# Recognizing an exposed phenylalanine on a bacterial START domain

A phenylalanine in a surface loop marked the site on this target, a bacterial coenzyme Q-binding protein COQ10 START domain-containing protein. Nearby lay a second loop and a largely nonpolar helical face. The binder was a 69-residue minibinder. All structures were computed, and every verdict on binding came from a predicted interface, with nothing measured.

Target sequence: MVKTAMYSTFAIFCLSSTLCFAAVSDFGSNGLKDLDGQQIQRLVNGEIVFSFTKLTKQEHSGLIEAAVIFNQPPEQTWNLLHRAEDQVKYLKEIKEAKVISRNFLRDTIEFKAKFAFMTFICRVNLTFDKEGLNFCWRLDTKHDGDCLELSGFWRFYPYGQGKTLARYGFAVSLKYIPIFVEDMFKKSMIARSLASVKKYVDSAGKETLSDWVATD

Starting binder: MDFSNPREVRALAEVIDRSVKDPEDLRDAIAEFLANGMTPEQIHRVLKASPRYKDFSLEDVLAILAARR

This is the structural model for those sequences.
């Protein structure tokens, strides 16, 4: 009886691990789930479309979601984005990105970054599903850093000929910073960051921060 | 943020006081505030509540913004 209960608990735990990884939502077979026709038209026109779930205090400033079409196929988009330390090349908010460890299970990356004018240092653990064209990151809670929350995801879908429909999520909360202060800057910071990601991916990684400094 | 709420103004000013330690960083912070919809008057009000930056005038804020264009 006890052994059977332990095996059942183990199976439930394995499913729970799948659910933690599936925190990257499934956006339907084409990635357009929950987008209306105007939002889809804006995507086709090259806009980054923000799709906000209601922000609440329980979510530590909440999750910001976005959609974007990249002018690169999904495998190339993956190759350009899944190495988090490369963010220093195209995100001005990322000052340093150090690979702490890398193995078959996960990457652990330490960022020194800016949230608006506020510098923070935090570690994340990244996990990858290349076959499913998604990856996510979560705060490394084993390391005492400046974040209460630092999590997000990318999910990629083929779009037309040679393009990617991408879905993105990001949640951040800093220690000792009031939520209303974070909320003042989060949307504009993420919008600037995603615009830079799109330029980087669309250029196949050939354009970086040194090419864009005058624009910001 | 409710700029008529003195508690929220002070809380933001405390974040600035902790996070922005020199004048170059202050100029960048002022630009961030403007980009996020704060008026120069609101920026000045927040700075007045910061012990480090209370002596910045509205004219100083306007001059920084004009120079950065």
């Amino acid at each position: 009886m006890v052994k059977t209960a332990m095996y059942s608990t183990f199976a439930i735990f394995c499913l729970s691990s799948t659910l933690c990884f599936a925190a990257v939502s499934d956006f339907g077979s084409n990635g357009l789930k929950d987008l209306d026709g105007q939002q889809i038209q804006r995507l086709v026109n090259g806009e980054i479309v923000f799709s906000f779930t209601k922000l609440t205090k329980q979510e530590h400033s909440g999750l910001i979601e976005a959609a974007v079409i990249f002018n690169q196929p999904p495998e190339q988009t993956w190759n350009l984005l899944h190495r988090a330390e490369d963010q220093v090349k195209y995100l001005k908010e990322i000052k340093e990105a150090k690979v702490i460890s890398r193995n078959f299970l996960r990457d652990t990356i330490e960022f020194k970054a800016k949230f608006a004018f506020m510098t923070f240092i935090c570690r994340v653990n990244l996990t990858f599903d290349k076959e499913g064209l998604n990856f996510c990151w979560r705060l490394d809670t084993k390391h005492d850093g400046d974040c209460l929350e630092l999590s997000g995801f990318w999910r990629f879908y083929p779009y037309g000929q040679g393009k990617t429909l991408a879905r993105y999520g990001f949640a951040v909360s800093l220690k000792y910073i009031p939520i209303f202060v974070e909320d003042m800057f989060k949307k504009s910071m993420i919008a600037r960051s995603l615009a830079s990601v799109k330029k980087y991916v669309d250029s196949a990684g050939k354009e970086t921060l040194s090419d864009w400094v005058a624009t910001d | 943020m409710d700029f008529s709420n003195p508690r929220e103004v002070r809380a933001l000013a405390e974040v600035i006081d902790r996070s922005v330690k020199d004048p170059e960083d202050l100029r960048d912070a002022i630009a961030e505030f403007l980009a996020n919809g704060m008026t120069p008057e609101q920026i000045h009000r927040v700075l007045k509540a910061s012990p480090r930056y209370k002596d910045f005038s509205l004219e100083d804020v306007l001059a920084i913004l004009a120079a950065r264009r």

The binder initially surrounded that phenylalanine, the target's F117, with V15, I16, S19, V20, A29 and F33. Its first helix also lay against the target's F180, V181 and M184, while its second reached F185, S188 and R192. Each candidate was made from the best design so far, the incumbent, and compared with it.

## The first helix and its flanking loops

K21T left predicted binding about the same. In the loop after the first helix, neither lysine nor threonine made steady contact with the target, so the starting design remained the incumbent.

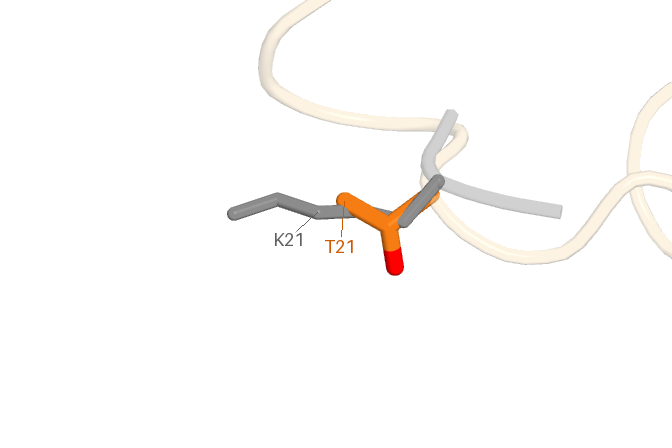
K21T with no target residue close enough to draw; close-ups show old side chains in gray, new ones in orange and target residues in blue. Dashes in these pictures mark polar contacts in a single prediction; the text goes by what most predictions agree on, which may be fewer bonds.

M1R/F3H/R18E/V20L was predicted to bind far worse. Arginine gave up the packing of the binder's M1 on the target's F180 and M184, histidine lost a glancing touch on M184, and glutamate lost the hydrogen bond to the target's Y176 backbone. Leucine still met F117. Several losses were plausible causes, but none was isolated.

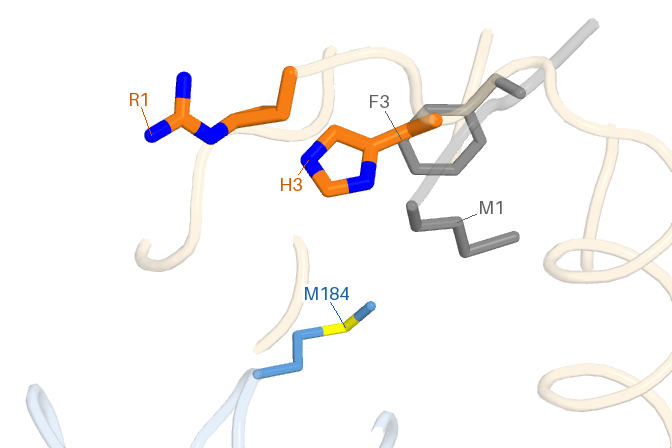
M1R/F3H near the target's M184, with the old binder laid onto the new pose.

F3Y/R18E/F33A/M38F was a far poorer predicted binder and could not be placed reliably on the target. It removed the binder's F33 ring, which had touched the target's F117 and F185, and again replaced the hydrogen-bonding R18. Either might have mattered.

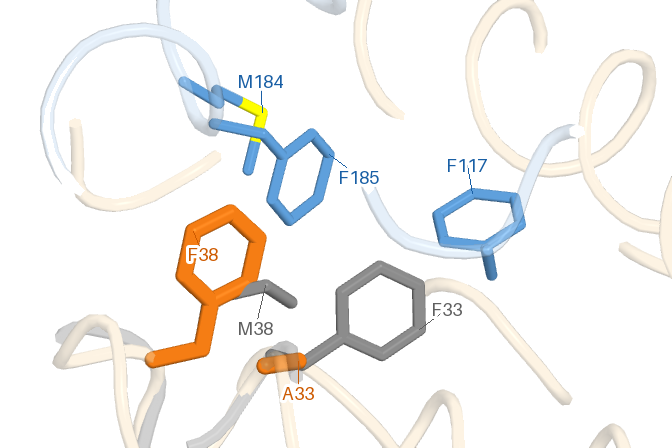
F33A/M38F by the target's F117, M184 and F185, with the candidate laid onto the earlier pose.

S19F was predicted to bind better and became the incumbent. Serine in the first helix had touched the target's F117 and M118; phenylalanine kept both and reached I177. A large ring probably covered this nonpolar patch more fully than a small hydroxyl side chain. The gain came even as the binder's R18 traded its hydrogen bond for packing on the target's Y176, and V15 and I16 lost some contact.

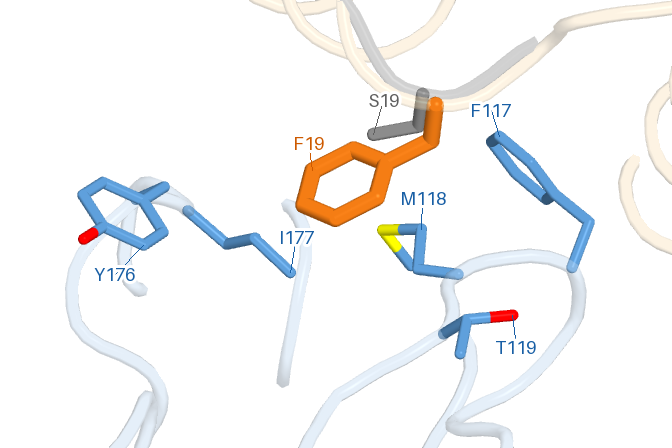
S19F among the target's F117, M118, Y176 and I177.

## The second helix and the rim of the phenylalanine loop

N36V gave a better predicted binder and was carried forward alongside F19. Valine kept asparagine's packing on the target's M184 and F185 but surrendered a hydrogen bond to S188, while the binder's E32 gained contact with F117. A nonpolar neighbor apparently suited the methionine and phenylalanine well enough to outweigh the missing bond.

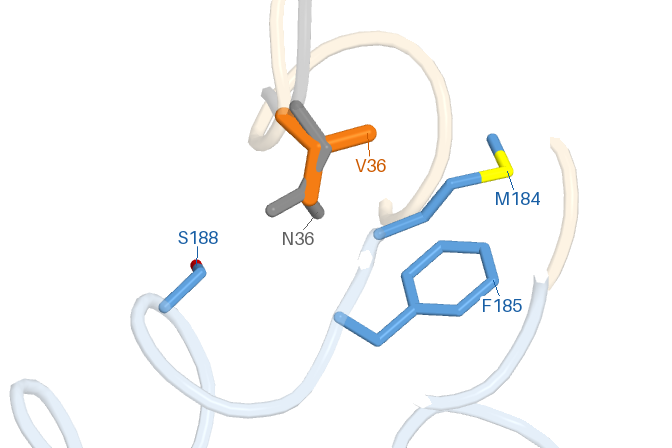
N36V beside the target's M184, F185 and S188.

E8Y/R18Y/F19M/A29L was predicted to bind far worse, with no dependable bound arrangement. It removed the new ring and enlarged the binder's A29, which sat against the target's F117. Crowding there was conceivable, but the cause could not be assigned.

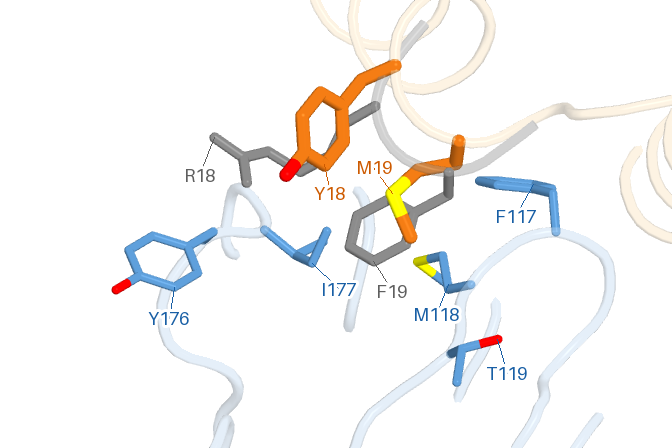
F19M/R18Y near the target's F117, M118, Y176 and I177.

A35R made little difference to predicted binding and was not kept. Alanine in the second helix had only grazed the target's S188, whereas arginine lay against R192. The added packing may have been offset by bringing positive charges together.

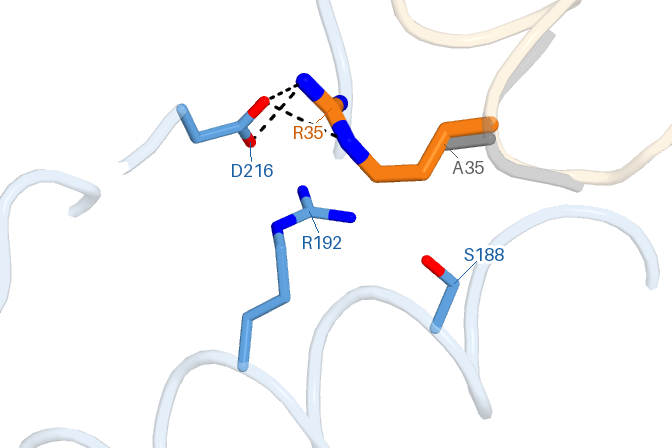
A35R with the target's S188, R192 and D216.

M1L/F19H/E32Q/V36Q was a far poorer predicted binder. Leucine kept the target's F180 but lost M184, and histidine met the same residues as F19 with a more polar ring. The binder's Q32 lost the salt bridge to the target's R192 and packing on F117 and F185. Its Q36 restored the hydrogen bond to S188 but left M184. Weaker nonpolar packing and the missing charge pair may both have contributed.

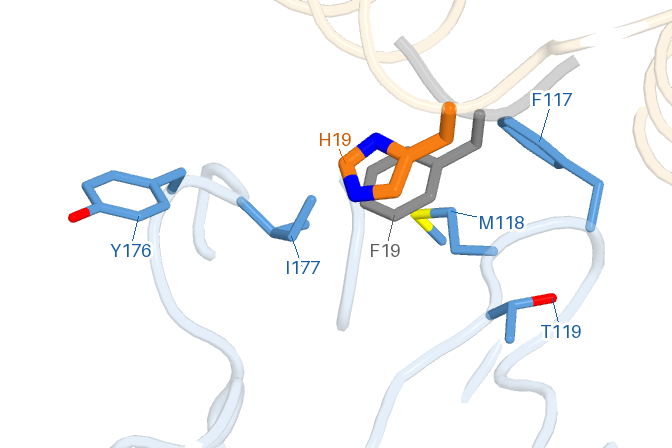
F19H against the target's F117, M118 and I177.

For V15I, predicted binding was essentially unchanged. Isoleucine extended this first-helix position's contacts from the target's F117, M118 and V181 to I177 and P178. Touching more residues brought no evident benefit, and valine stayed.

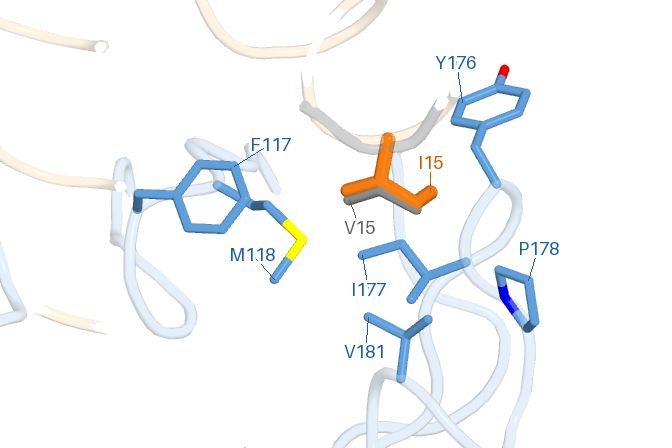
V15I among the target's F117, M118, I177, P178 and V181.

D28E was likewise predicted to bind about as well as the incumbent, which stood. Either acid in the second helix formed a salt bridge with the target's K114. The longer glutamate added packing on K114 and F117, while the binder's E32 lost touch with F185.

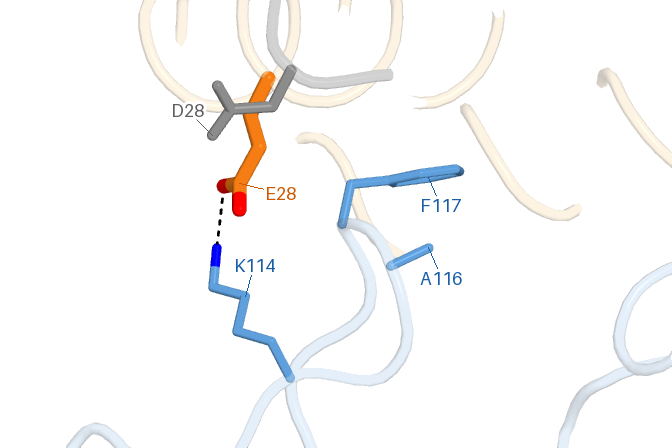
D28E beside the target's K114, A116 and F117.

## Across the two-helix face and behind it

M1L/E8P/F19M/E32G was predicted to bind worse. Leucine again lost the target's M184, while proline still touched F180 and methionine retained the partners of the binder's F19. Glycine abandoned the salt bridge to the target's R192 and nearly all of glutamate's packing. Proline and glycine also tend to destabilize helices, so the cost may have been partly structural.

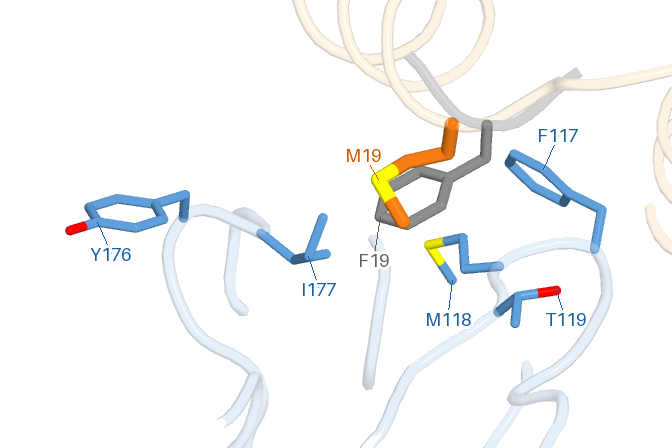
F19M with the target's F117, M118 and I177.

R45K had no appreciable effect on predicted binding and was set aside. It exchanged positive side chains in the binder's third helix, where neither engaged the target steadily.

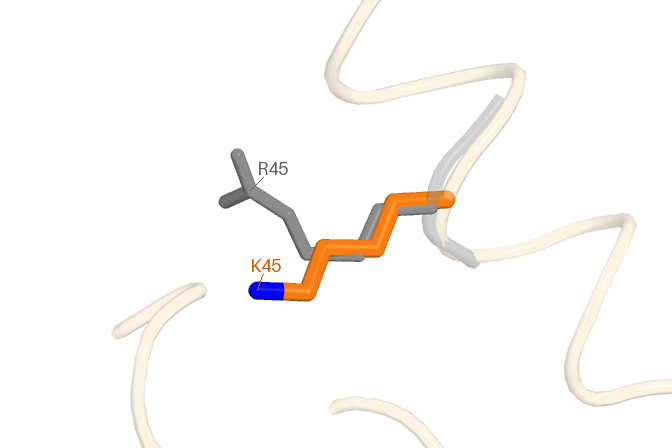
R45K, with no target residue near enough to be drawn.

F33M was a comparable predicted binder, and the incumbent held. Methionine kept the target's F185 but lost F117, while the binder's I16 regained F117 and V15 regained I177. These adjustments may have compensated, and an aromatic ring seemed dispensable here.

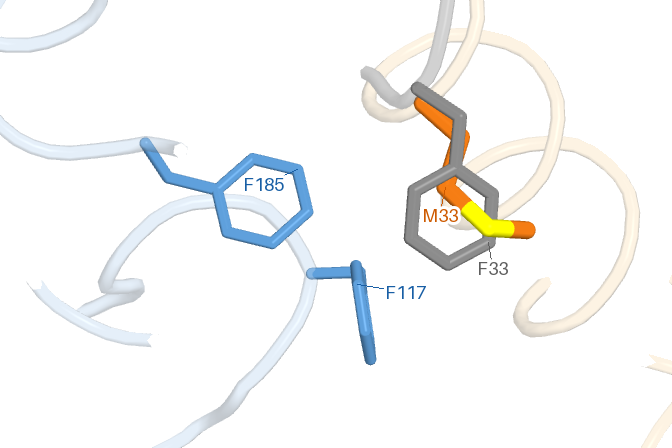
F33M by the target's F117 and F185.

E8P/F19N/V20Y/E32K was predicted to bind far worse and yielded no trustworthy complex. Judged from the incumbent's structure, it put a polar amide and a bulky tyrosine beside the target's F117, a positive charge opposite R192, and a proline within the binder's first helix. Any of these could have been responsible.

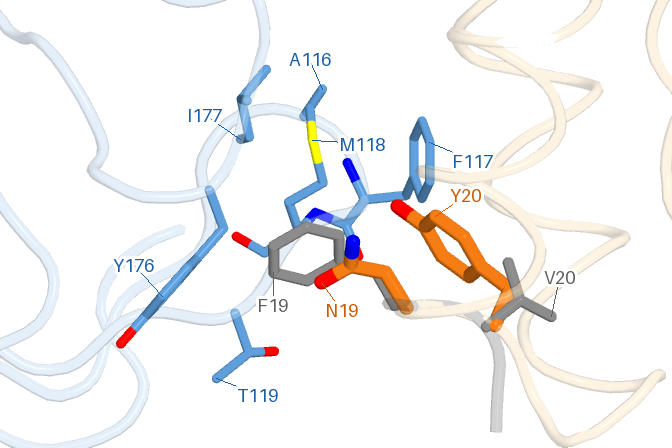
F19N/V20Y near the target's F117, M118 and I177, with the candidate laid onto the earlier pose.

## Contacts with F117 and F180

A29G was a far poorer predicted binder. Alanine in the second helix had packed on the target's F117, whereas glycine only brushed A116 and F117, and the binder's E32 also left the ring. New contacts elsewhere, including a salt bridge from the binder's D25 to the target's K114, did not make up for it. Deleting the methyl group probably loosened the fit around F117, the helix itself, or both.

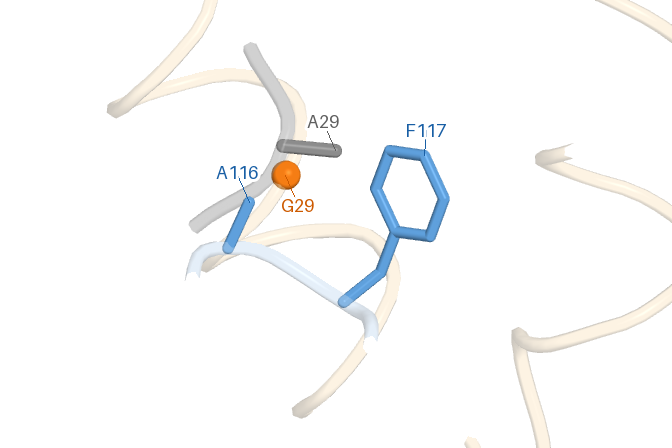
A29G next to the target's A116 and F117.

E8M/A11L/A29N/A35R was predicted to bind better and became the incumbent. Methionine and leucine in the first helix offered the target's F180 more nonpolar surface than glutamate and alanine had. Asparagine preserved packing on F117 and hydrogen-bonded to K114, although the binder's D28 lost its salt bridge there. Arginine again lay against the target's R192. Since A35R alone had been neutral, the other substitutions were likelier sources of the gain, but their shares were unresolved.

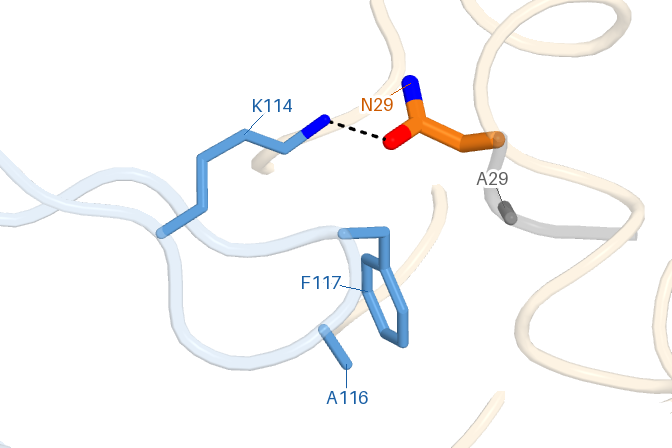
A29N with the target's K114, A116 and F117.

I16L/R18Q/F33M/V36A was predicted to bind far worse, and in a different orientation. The binder's position 16 moved from the target's F117 to M184, position 18 from Y176 to R192, and position 36 from M184 and F185 to F180. Its M33 made no steady contact. F33M had been tolerated alone, so the other changes or their combination probably unsettled the fit.

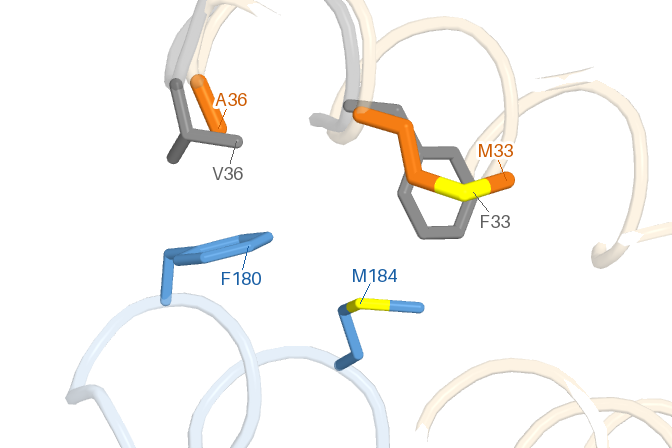
V36A/F33M with the target's F180 and M184, the old binder laid onto the new pose.

M8Y was a poorer predicted binder and was not retained. Both side chains packed on the target's F180, so the contacts did not explain the difference. Flexible methionine may have fitted the ring more easily than rigid tyrosine.

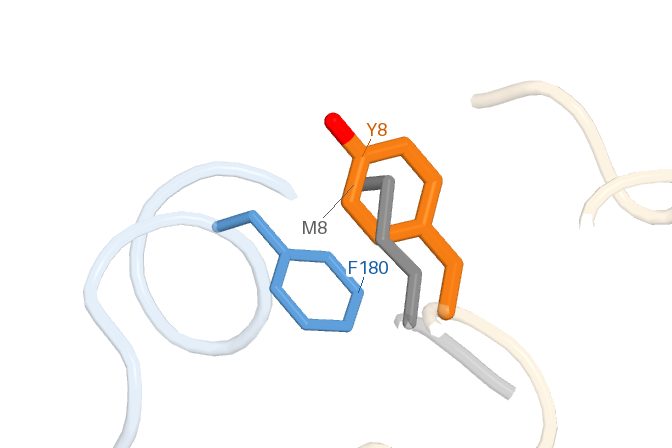
M8Y against the target's F180.

## The assembled interface

The best design carried E8M/A11L/S19F/A29N/A35R/N36V. It was predicted to bind far better than the start, with a confidently modelled interface.

Final binder: MDFSNPRMVRLLAEVIDRFVKDPEDLRDNIAEFLRVGMTPEQIHRVLKASPRYKDFSLEDVLAILAARR

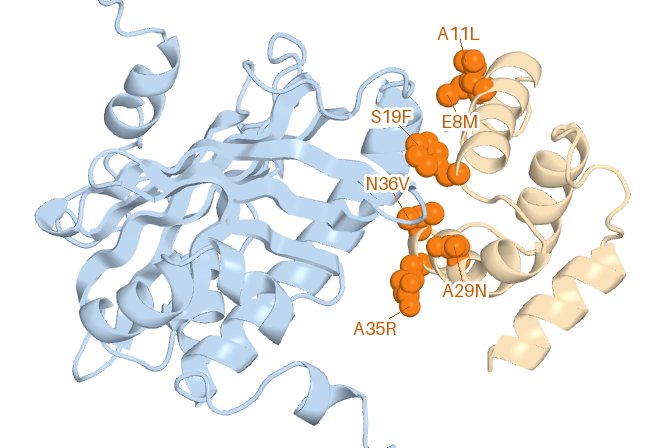
The final complex, with the target pale blue, the binder pale orange and side chains that differ from the start as orange spheres.

The predictions favored enclosing the target's F117 between the binder's first two helices. The clearest preferences were phenylalanine over serine at binder position 19, reaching the target's M118 and I177, and valine over asparagine at 36, against M184 and F185. Position 29 needed a side chain: alanine served, as did asparagine in combination. Valine or isoleucine suited position 15, and phenylalanine or methionine suited 33.

Along the target's F180, V181 and M184, the best design placed nonpolar M1, M8, L11 and L12. At the margins, its R18 bonded to the target's Y176 backbone and its E32 paired with R192. Every candidate replacing M1, R18 or E32 was predicted to bind worse, though always with other substitutions present.

The predictions argued against glycine at binder position 29 and tyrosine at 8 and, less directly, against polar residues at 19 or 36 and proline in the first helix. The substitutions tried alone at 21, 28, 35 and 45 offered no predicted advantage.